# A nanobody against a Paenibacillus amidoligase family protein

Target sequence: MAIGFRDLTFGVEIEFSGITREHAAQILVKVFGTTFARFGGWDNEEFHIPDPQDRIWKVEKDGSVDAARKEGNTVIPATDDYKCEMVSPILEYPDLPILLGVVEALKWSRNVARLLLRGIIGVQRVLPLRFLA

Starting nanobody sequence: QVQLVESGGGLVQPGGSLRLSCVASGFTDDISSTNWFRQAPGKEREFVAGVLQIGGFAYYADSVKGRFTVSRDDAKNTVYLQMNSLKPEDTGVYYCKRYDDSSGKPLWGQGTQVTVSS

Predicted starting complex, target first:
Amino acid sequence: MAIGFRDLTFGVEIEFSGITREHAAQILVKVFGTTFARFGGWDNEEFHIPDPQDRIWKVEKDGSVDAARKEGNTVIPATDDYKCEMVSPILEYPDLPILLGVVEALKWSRNVARLLLRGIIGVQRVLPLRFLA
Amino acid sequence: QVQLVESGGGLVQPGGSLRLSCVASGFTDDISSTNWFRQAPGKEREFVAGVLQIGGFAYYADSVKGRFTVSRDDAKNTVYLQMNSLKPEDTGVYYCKRYDDSSGKPLWGQGTQVTVSS
């Protein structure tokens, strides 16, 4: 049996600033209709947000993002709690609508800045493909 | 005040259909999803289906895919759950759930009973 693109699993990382990690977690809570659990210390807080299928989305600190916030129409430097990375769970092709909804919700926050999407496709980051083994 | 009200439950034979409604009122945010859960006697509430407010994407538990459809009517502030090909294991109280921004917590409706029995 041939394995098509729709049979693969993947993970997504979205790096951004403009809002705090807690604010981003609250956006995900609203999107999924769940709650979040808070982990880590003062400068290294991360948030775990279950989706409706109990898969965990994470919002954590990303050191590569330059912290920023918006003041009116101007983007200025901000504190480390504005260094955001959302990390998806292992996703399958039918999950794309959920991912798009999350991206759109982050964009609806007019304060989000420096948003960068990275996709990761492969067996090392996701469950192995049975037909390739 | 914020409120979720479910309706449309009832007694139906296996293979039958029901359409549930969840009417929302008093909510002030525009990004919160509405989700359906169900609870059989003696069991925990389990996720059934939901629809994102942004984009309108629907998602389903594996046990109901292909049989249930969620939709919404924004003019009526209502989310629907169309249940087809019902099985006895679908029996339970069906709740809708939505994040309530004013309280900072999820809000549950009172529930509507669905019974699938011959």

The target was an amidoligase family protein from Paenibacillus, possibly a single domain of it. Residues are numbered sequentially along each chain, not by an antibody scheme. All structures were computed, and every binding outcome is a prediction drawn from them, not a measurement.

The site had two main parts. One was the target helix bearing Lys30 and Val31, with the loop after it, which faced the binder's CDR1 and CDR3. The other was the helical surface from Pro97 to Trp108, which faced CDR2. The target's Pro52 and Gln53 lay in a loop beside the binder's framework.

Each round made one or more replacements in the template, meaning the best design so far, and was judged against it.

## The loops around target Lys30

Round 1 made Ile31Phe/Ser32Asp/Tyr59Arg/Tyr99Lys, which in terms of predicted binding was a step backward from the template. The binder's Ile31 had rested against target Lys30, its Ser32 had grazed that lysine, and its Tyr59 had covered target Pro52 and Ile98. Its Tyr99 had hydrogen-bonded to target Gln26 while lying against Val29 and Lys30. The variant could not be placed reliably on the target. Trading two aromatic rings for positive charges, one beside a lysine, may have hurt, but no single replacement could be blamed.

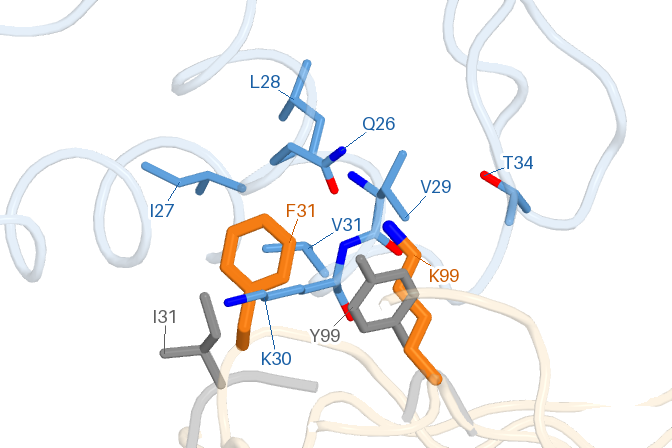
Ile31Phe and Tyr99Lys are overlaid on the template's pose near target Gln26, Val29 and Lys30, with old side chains gray, new ones orange and target residues blue. The close-ups each come from a single predicted structure, whose polar contacts are dashed; a bond that most other predictions lack is treated as absent in the text.

Round 2 tried Asp101Tyr, and with it in place, predicted binding was weaker than for the template. The binder's Asp101 had formed a salt bridge with target Lys30, whereas the variant had no dependable pose. Tyrosine carries no negative charge, so the loss of that ion pair was a likely cause.

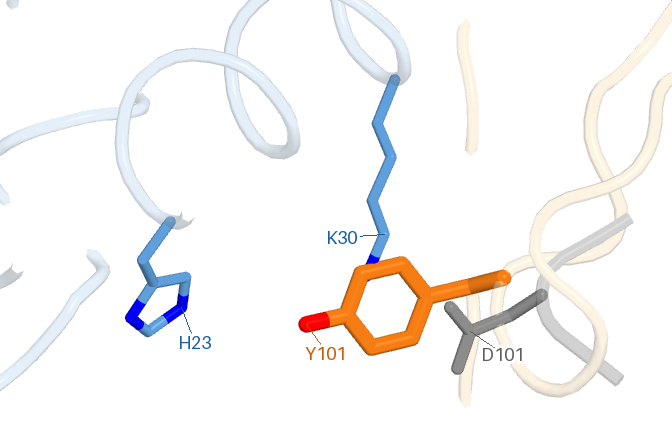
Asp101Tyr is laid onto the template's pose beside target His23 and Lys30.

In round 3 the binder acquired Tyr99Ser, and the modelled complex was less stable. Its binding geometry became uncertain too. Serine keeps a hydroxyl, but it was probably too short to reach target Gln26 or to cover Val29 and Lys30 as the ring had.

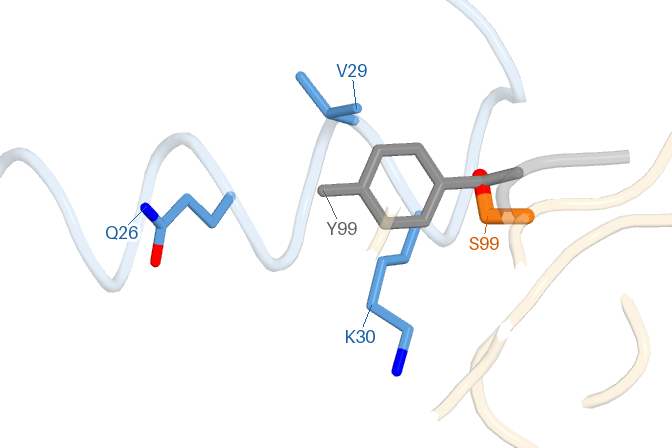
Tyr99Ser is shown with target Gln26, Val29 and Lys30.

Once Ser33Gly was in the sequence, in round 4, predicted affinity was higher. The binder's Ser33 had made a backbone-to-backbone hydrogen bond with target Lys30 and another bond to the backbone of target Val31. Glycine kept only the first, yet new contacts appeared elsewhere: binder Asn35 met target Pro52, and binder Pro106 met target Gly33 and Thr34. Removing the side chain may have let the surfaces settle closer together. Ser33Gly was carried forward.

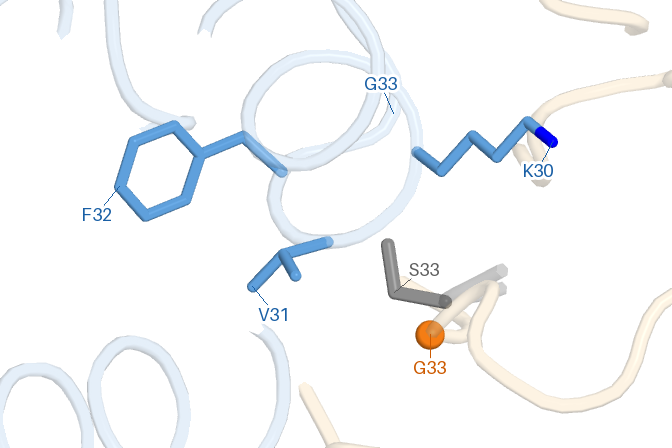
Ser33Gly is shown beside target Lys30, Val31, Phe32 and Gly33.

## CDR1 and its neighbors, from target Trp108 to Lys30

When Asp30Gly was made in round 5, the binder was expected to bind far worse. The binder's Asp30 had only brushed target Trp108, yet the variant had no well-defined pose. So faint a contact did not explain the loss, though glycine might have loosened CDR1.

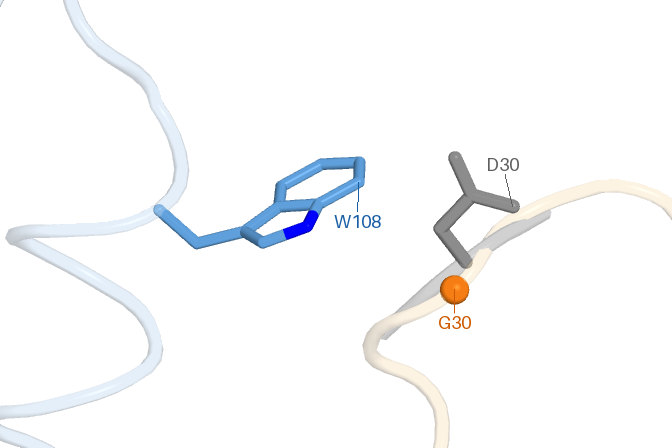
Asp30Gly is shown near target Trp108.

Predicted binding with Ser32Thr, in round 6, worsened sharply. The binder's Ser32 had made only glancing contact with target Lys30, and the threonine variant could not be positioned with any certainty. The contacts offered no explanation for why one added methyl group cost so much.

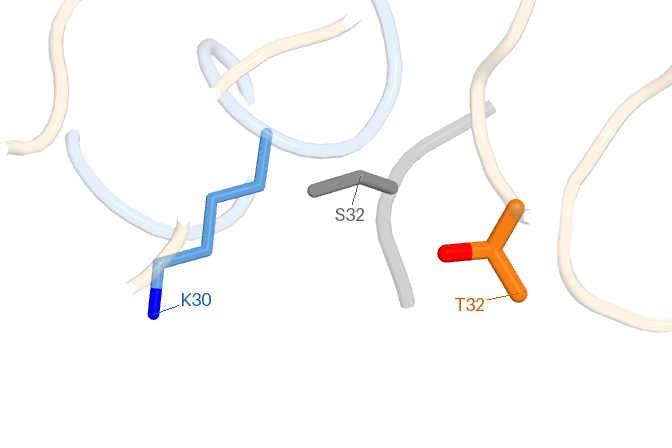
Ser32Thr is superimposed on the template's pose next to target Lys30.

Round 7 combined Ser32Gly/Gly33Ser/Ile54Phe/Ala58Ser, a long step backward from the template in predicted binding. The binder's Ser32 and Ala58 had lightly touched target Lys30 and Pro97, respectively, and its Gly33 had bonded to that lysine's backbone. Its Ile54 had nestled against target Glu104, Ala105 and Trp108. No reliable pose remained. Restoring serine at position 33 undid an earlier gain, and phenylalanine may have been too bulky at 54, but their effects could not be separated from the rest.

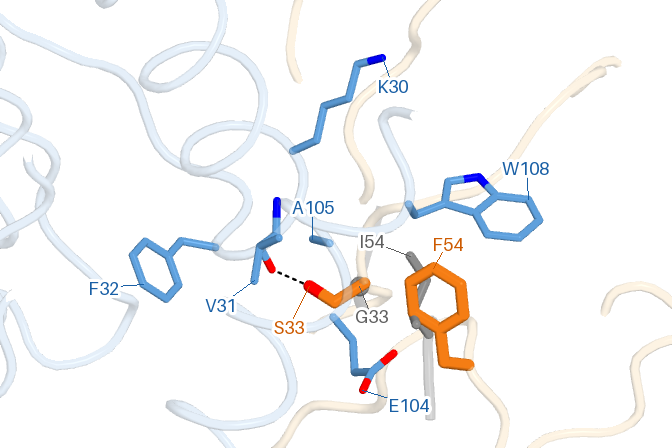
Ile54Phe and Gly33Ser are shown with target Lys30, Val31, Glu104, Ala105 and Trp108.

Round 8 tested Asp101Val, and with it in place, computed binding was far weaker than for the template. Valine could not reproduce the aspartate's salt bridge to target Lys30, and the pose was again uncertain. Two quite different uncharged residues had now fared poorly here, which suggested that the charge mattered.

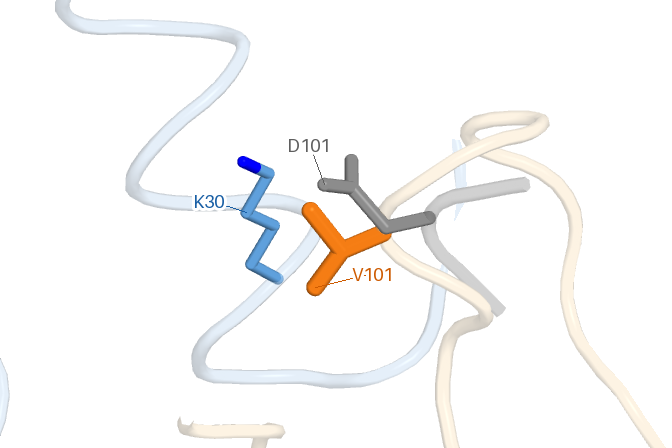
Asp101Val is overlaid on the template's pose beside target Lys30.

## The patch formed by target Val31, Ile98 and Gly101

In round 9 the binder acquired Ile31Glu/Ser32Val/Gly33Ser/Leu52Phe, and the complex was predicted to be less stable. The binder's Ile31 had lain against target Ile27, Lys30 and Trp108, whereas glutamate only skimmed the last two. The binder also lost its salt bridge from Asp101 and the contact between its Pro106 and target Gly33.

Other contacts grew. Binder Val32 leaned on target Lys30, and binder Ser33 added hydrogen bonds to the backbone of target Lys30 and Val31. Binder Phe52 reached target Val31 and Ile98 as well as Gly101, the leucine's only partner. The losses apparently outweighed these additions, although no replacement was isolated.

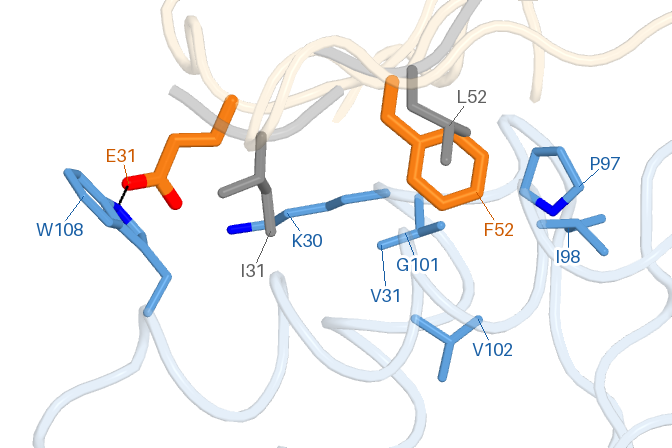
Leu52Phe and Ile31Glu are shown with target Lys30, Val31, Ile98, Gly101 and Trp108.

Once Leu52Ile was introduced in round 10, predicted affinity was much higher. Where the binder's leucine had met only target Gly101, isoleucine also engaged target Val31 and Ile98. The two side chains are isomers, but isoleucine branches nearer the backbone, which probably fitted this nonpolar patch spanning two helices. Phenylalanine had reached the same three residues, but alongside other changes. Leu52Ile joined the template.

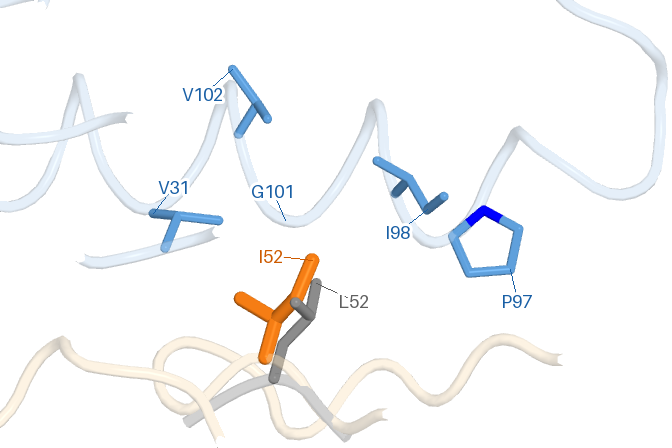
Leu52Ile is shown among target Val31, Pro97, Ile98, Gly101 and Val102.

## The charged rim at target Lys30

With Asp101Glu made in round 11, the binder was expected to bind about equally well. Glutamate preserved the salt bridge and also lay along target Lys30. Either acid seemed to serve, consistent with charge mattering more than length. The template stayed as it was.

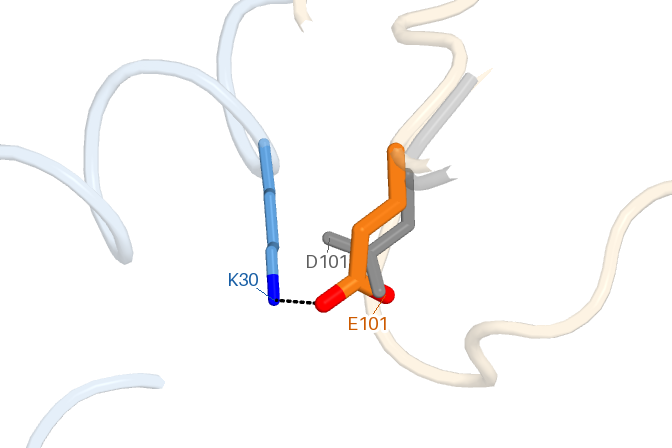
Asp101Glu is shown beside target Lys30.

Predicted binding with Ser32Tyr/Gln53Ser/Ala58Thr/Asp101Glu, in round 12, improved. The binder's Tyr32 rested against target Lys30, which serine had merely grazed, and its Glu101 again paired with and lay along that lysine. Binder position 53 had no steady contact before or after, and position 58 still only brushed target Pro97.

Elsewhere, binder Asp29 met target Trp108, binder Ile31 met target Ala105, and binder Gly33 gained a backbone hydrogen bond with target Val31. Binder Tyr59 lost touch with target Pro52. An aromatic ring suits the hydrocarbon stem of a lysine, so Tyr32 was a plausible contributor, but the gain belonged to the set. All four replacements were carried forward.

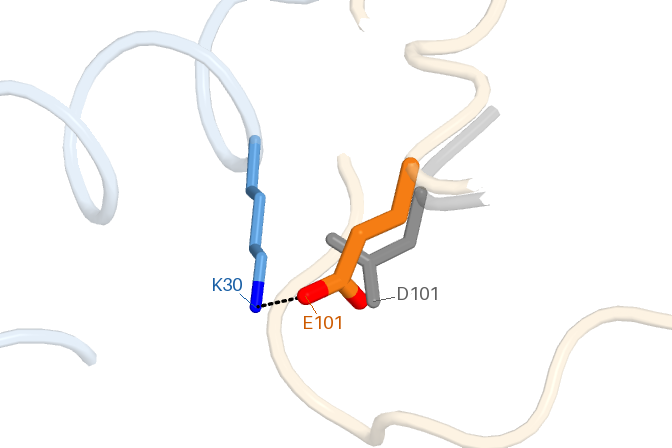
Asp101Glu, one of this round's replacements, is shown with target Lys30.

## CDR3 away from the target

Round 13 made Gly104Arg, which in terms of predicted binding was neither a gain nor a loss. Neither residue at this binder position held a steady contact with the target. Elsewhere, binder Asp30 took over from Asp29 at target Trp108, while binder Ile31 and Tyr32 lost their contacts with target Ala105 and Lys30, respectively. These shifts had little net effect, a caution against crediting any one of those contacts. The replacement was not kept.

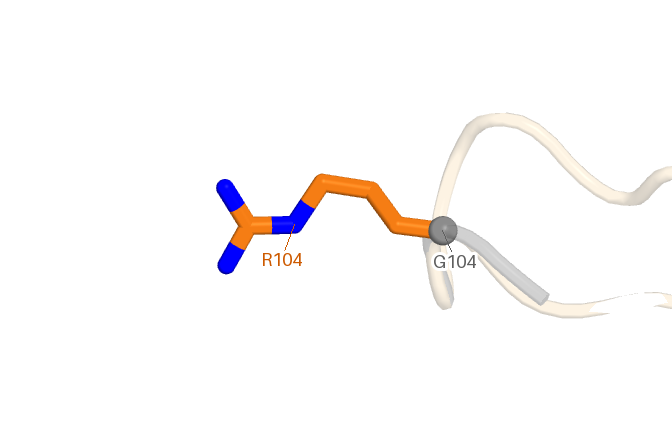
Gly104Arg is shown with no target residue close enough to be drawn.

## CDR2 over target Ile98

Round 14 tried Tyr59Asn, and with it in place, modelled binding was about the same as for the template. The binder's tyrosine had lain against target Ile98, which asparagine only just reached. Binder Asp29 also left target Trp108, and binder Glu101 no longer lay along target Lys30, though their salt bridge remained. The ring at position 59 thus seemed dispensable in this template, which nevertheless retained it.

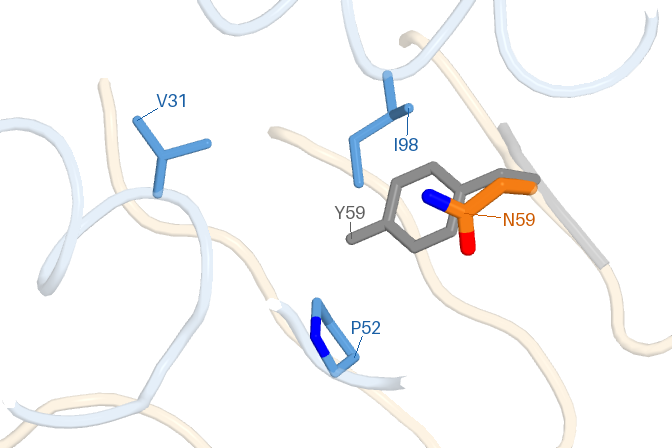
Tyr59Asn is shown with target Val31, Pro52 and Ile98.

In round 15 the binder acquired Ile52Leu, and the computed complex was less stable. Leucine still touched target Val31 and Gly101 but lost Ile98. This reversal supported the inference that isoleucine's shape fitted the patch better, and Ile52 was retained.

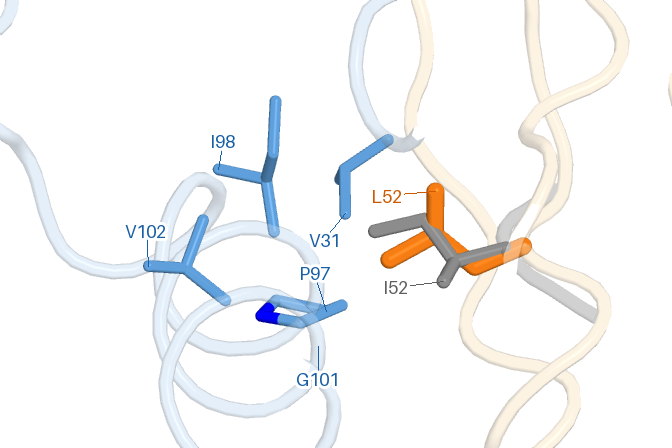
Ile52Leu is shown among target Val31, Pro97, Ile98, Gly101 and Val102.

## The whole interface

The best design was the round 12 template, carrying Ser32Tyr/Ser33Gly/Leu52Ile/Gln53Ser/Ala58Thr/Asp101Glu. It was predicted to bind far better than the starting nanobody, and its interface was modelled with confidence.

Final nanobody sequence: QVQLVESGGGLVQPGGSLRLSCVASGFTDDIYGTNWFRQAPGKEREFVAGVISIGGFTYYADSVKGRFTVSRDDAKNTVYLQMNSLKPEDTGVYYCKRYDESSGKPLWGQGTQVTVSS

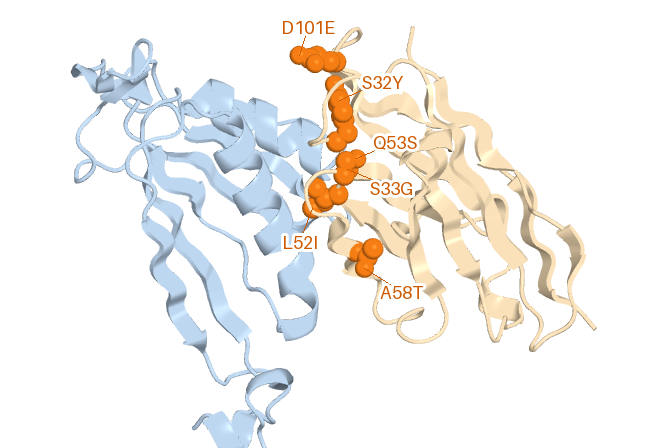
The whole final complex is shown with the target pale blue, the binder pale orange and the side chains that differ from the start as orange spheres.

The predictions favored a binder that surrounded target Lys30. That meant an acid at binder position 101, either aspartate or glutamate, with Tyr99 and Ile31 against the lysine and its neighbors. Tyr32 and a second salt bridge from Asp29 completed the arrangement, though neither was tested alone. Glycine was preferred to serine at binder position 33, where the two backbones hydrogen-bonded.

On the nonpolar surface, the clearest preference was for isoleucine at binder position 52, bridging target Val31, Ile98 and Gly101. The binder's Ile54 and Phe57 covered the rest of the helix from target Pro97 to Trp108, although their individual contributions were not established. Binder positions 59 and 104 each tolerated the one replacement tried there alone.

The predictions argued against uncharged residues at binder position 101, serine at 99 and leucine at 52. They also disfavored Asp30Gly and Ser32Thr, so even CDR1 residues with little target contact called for care.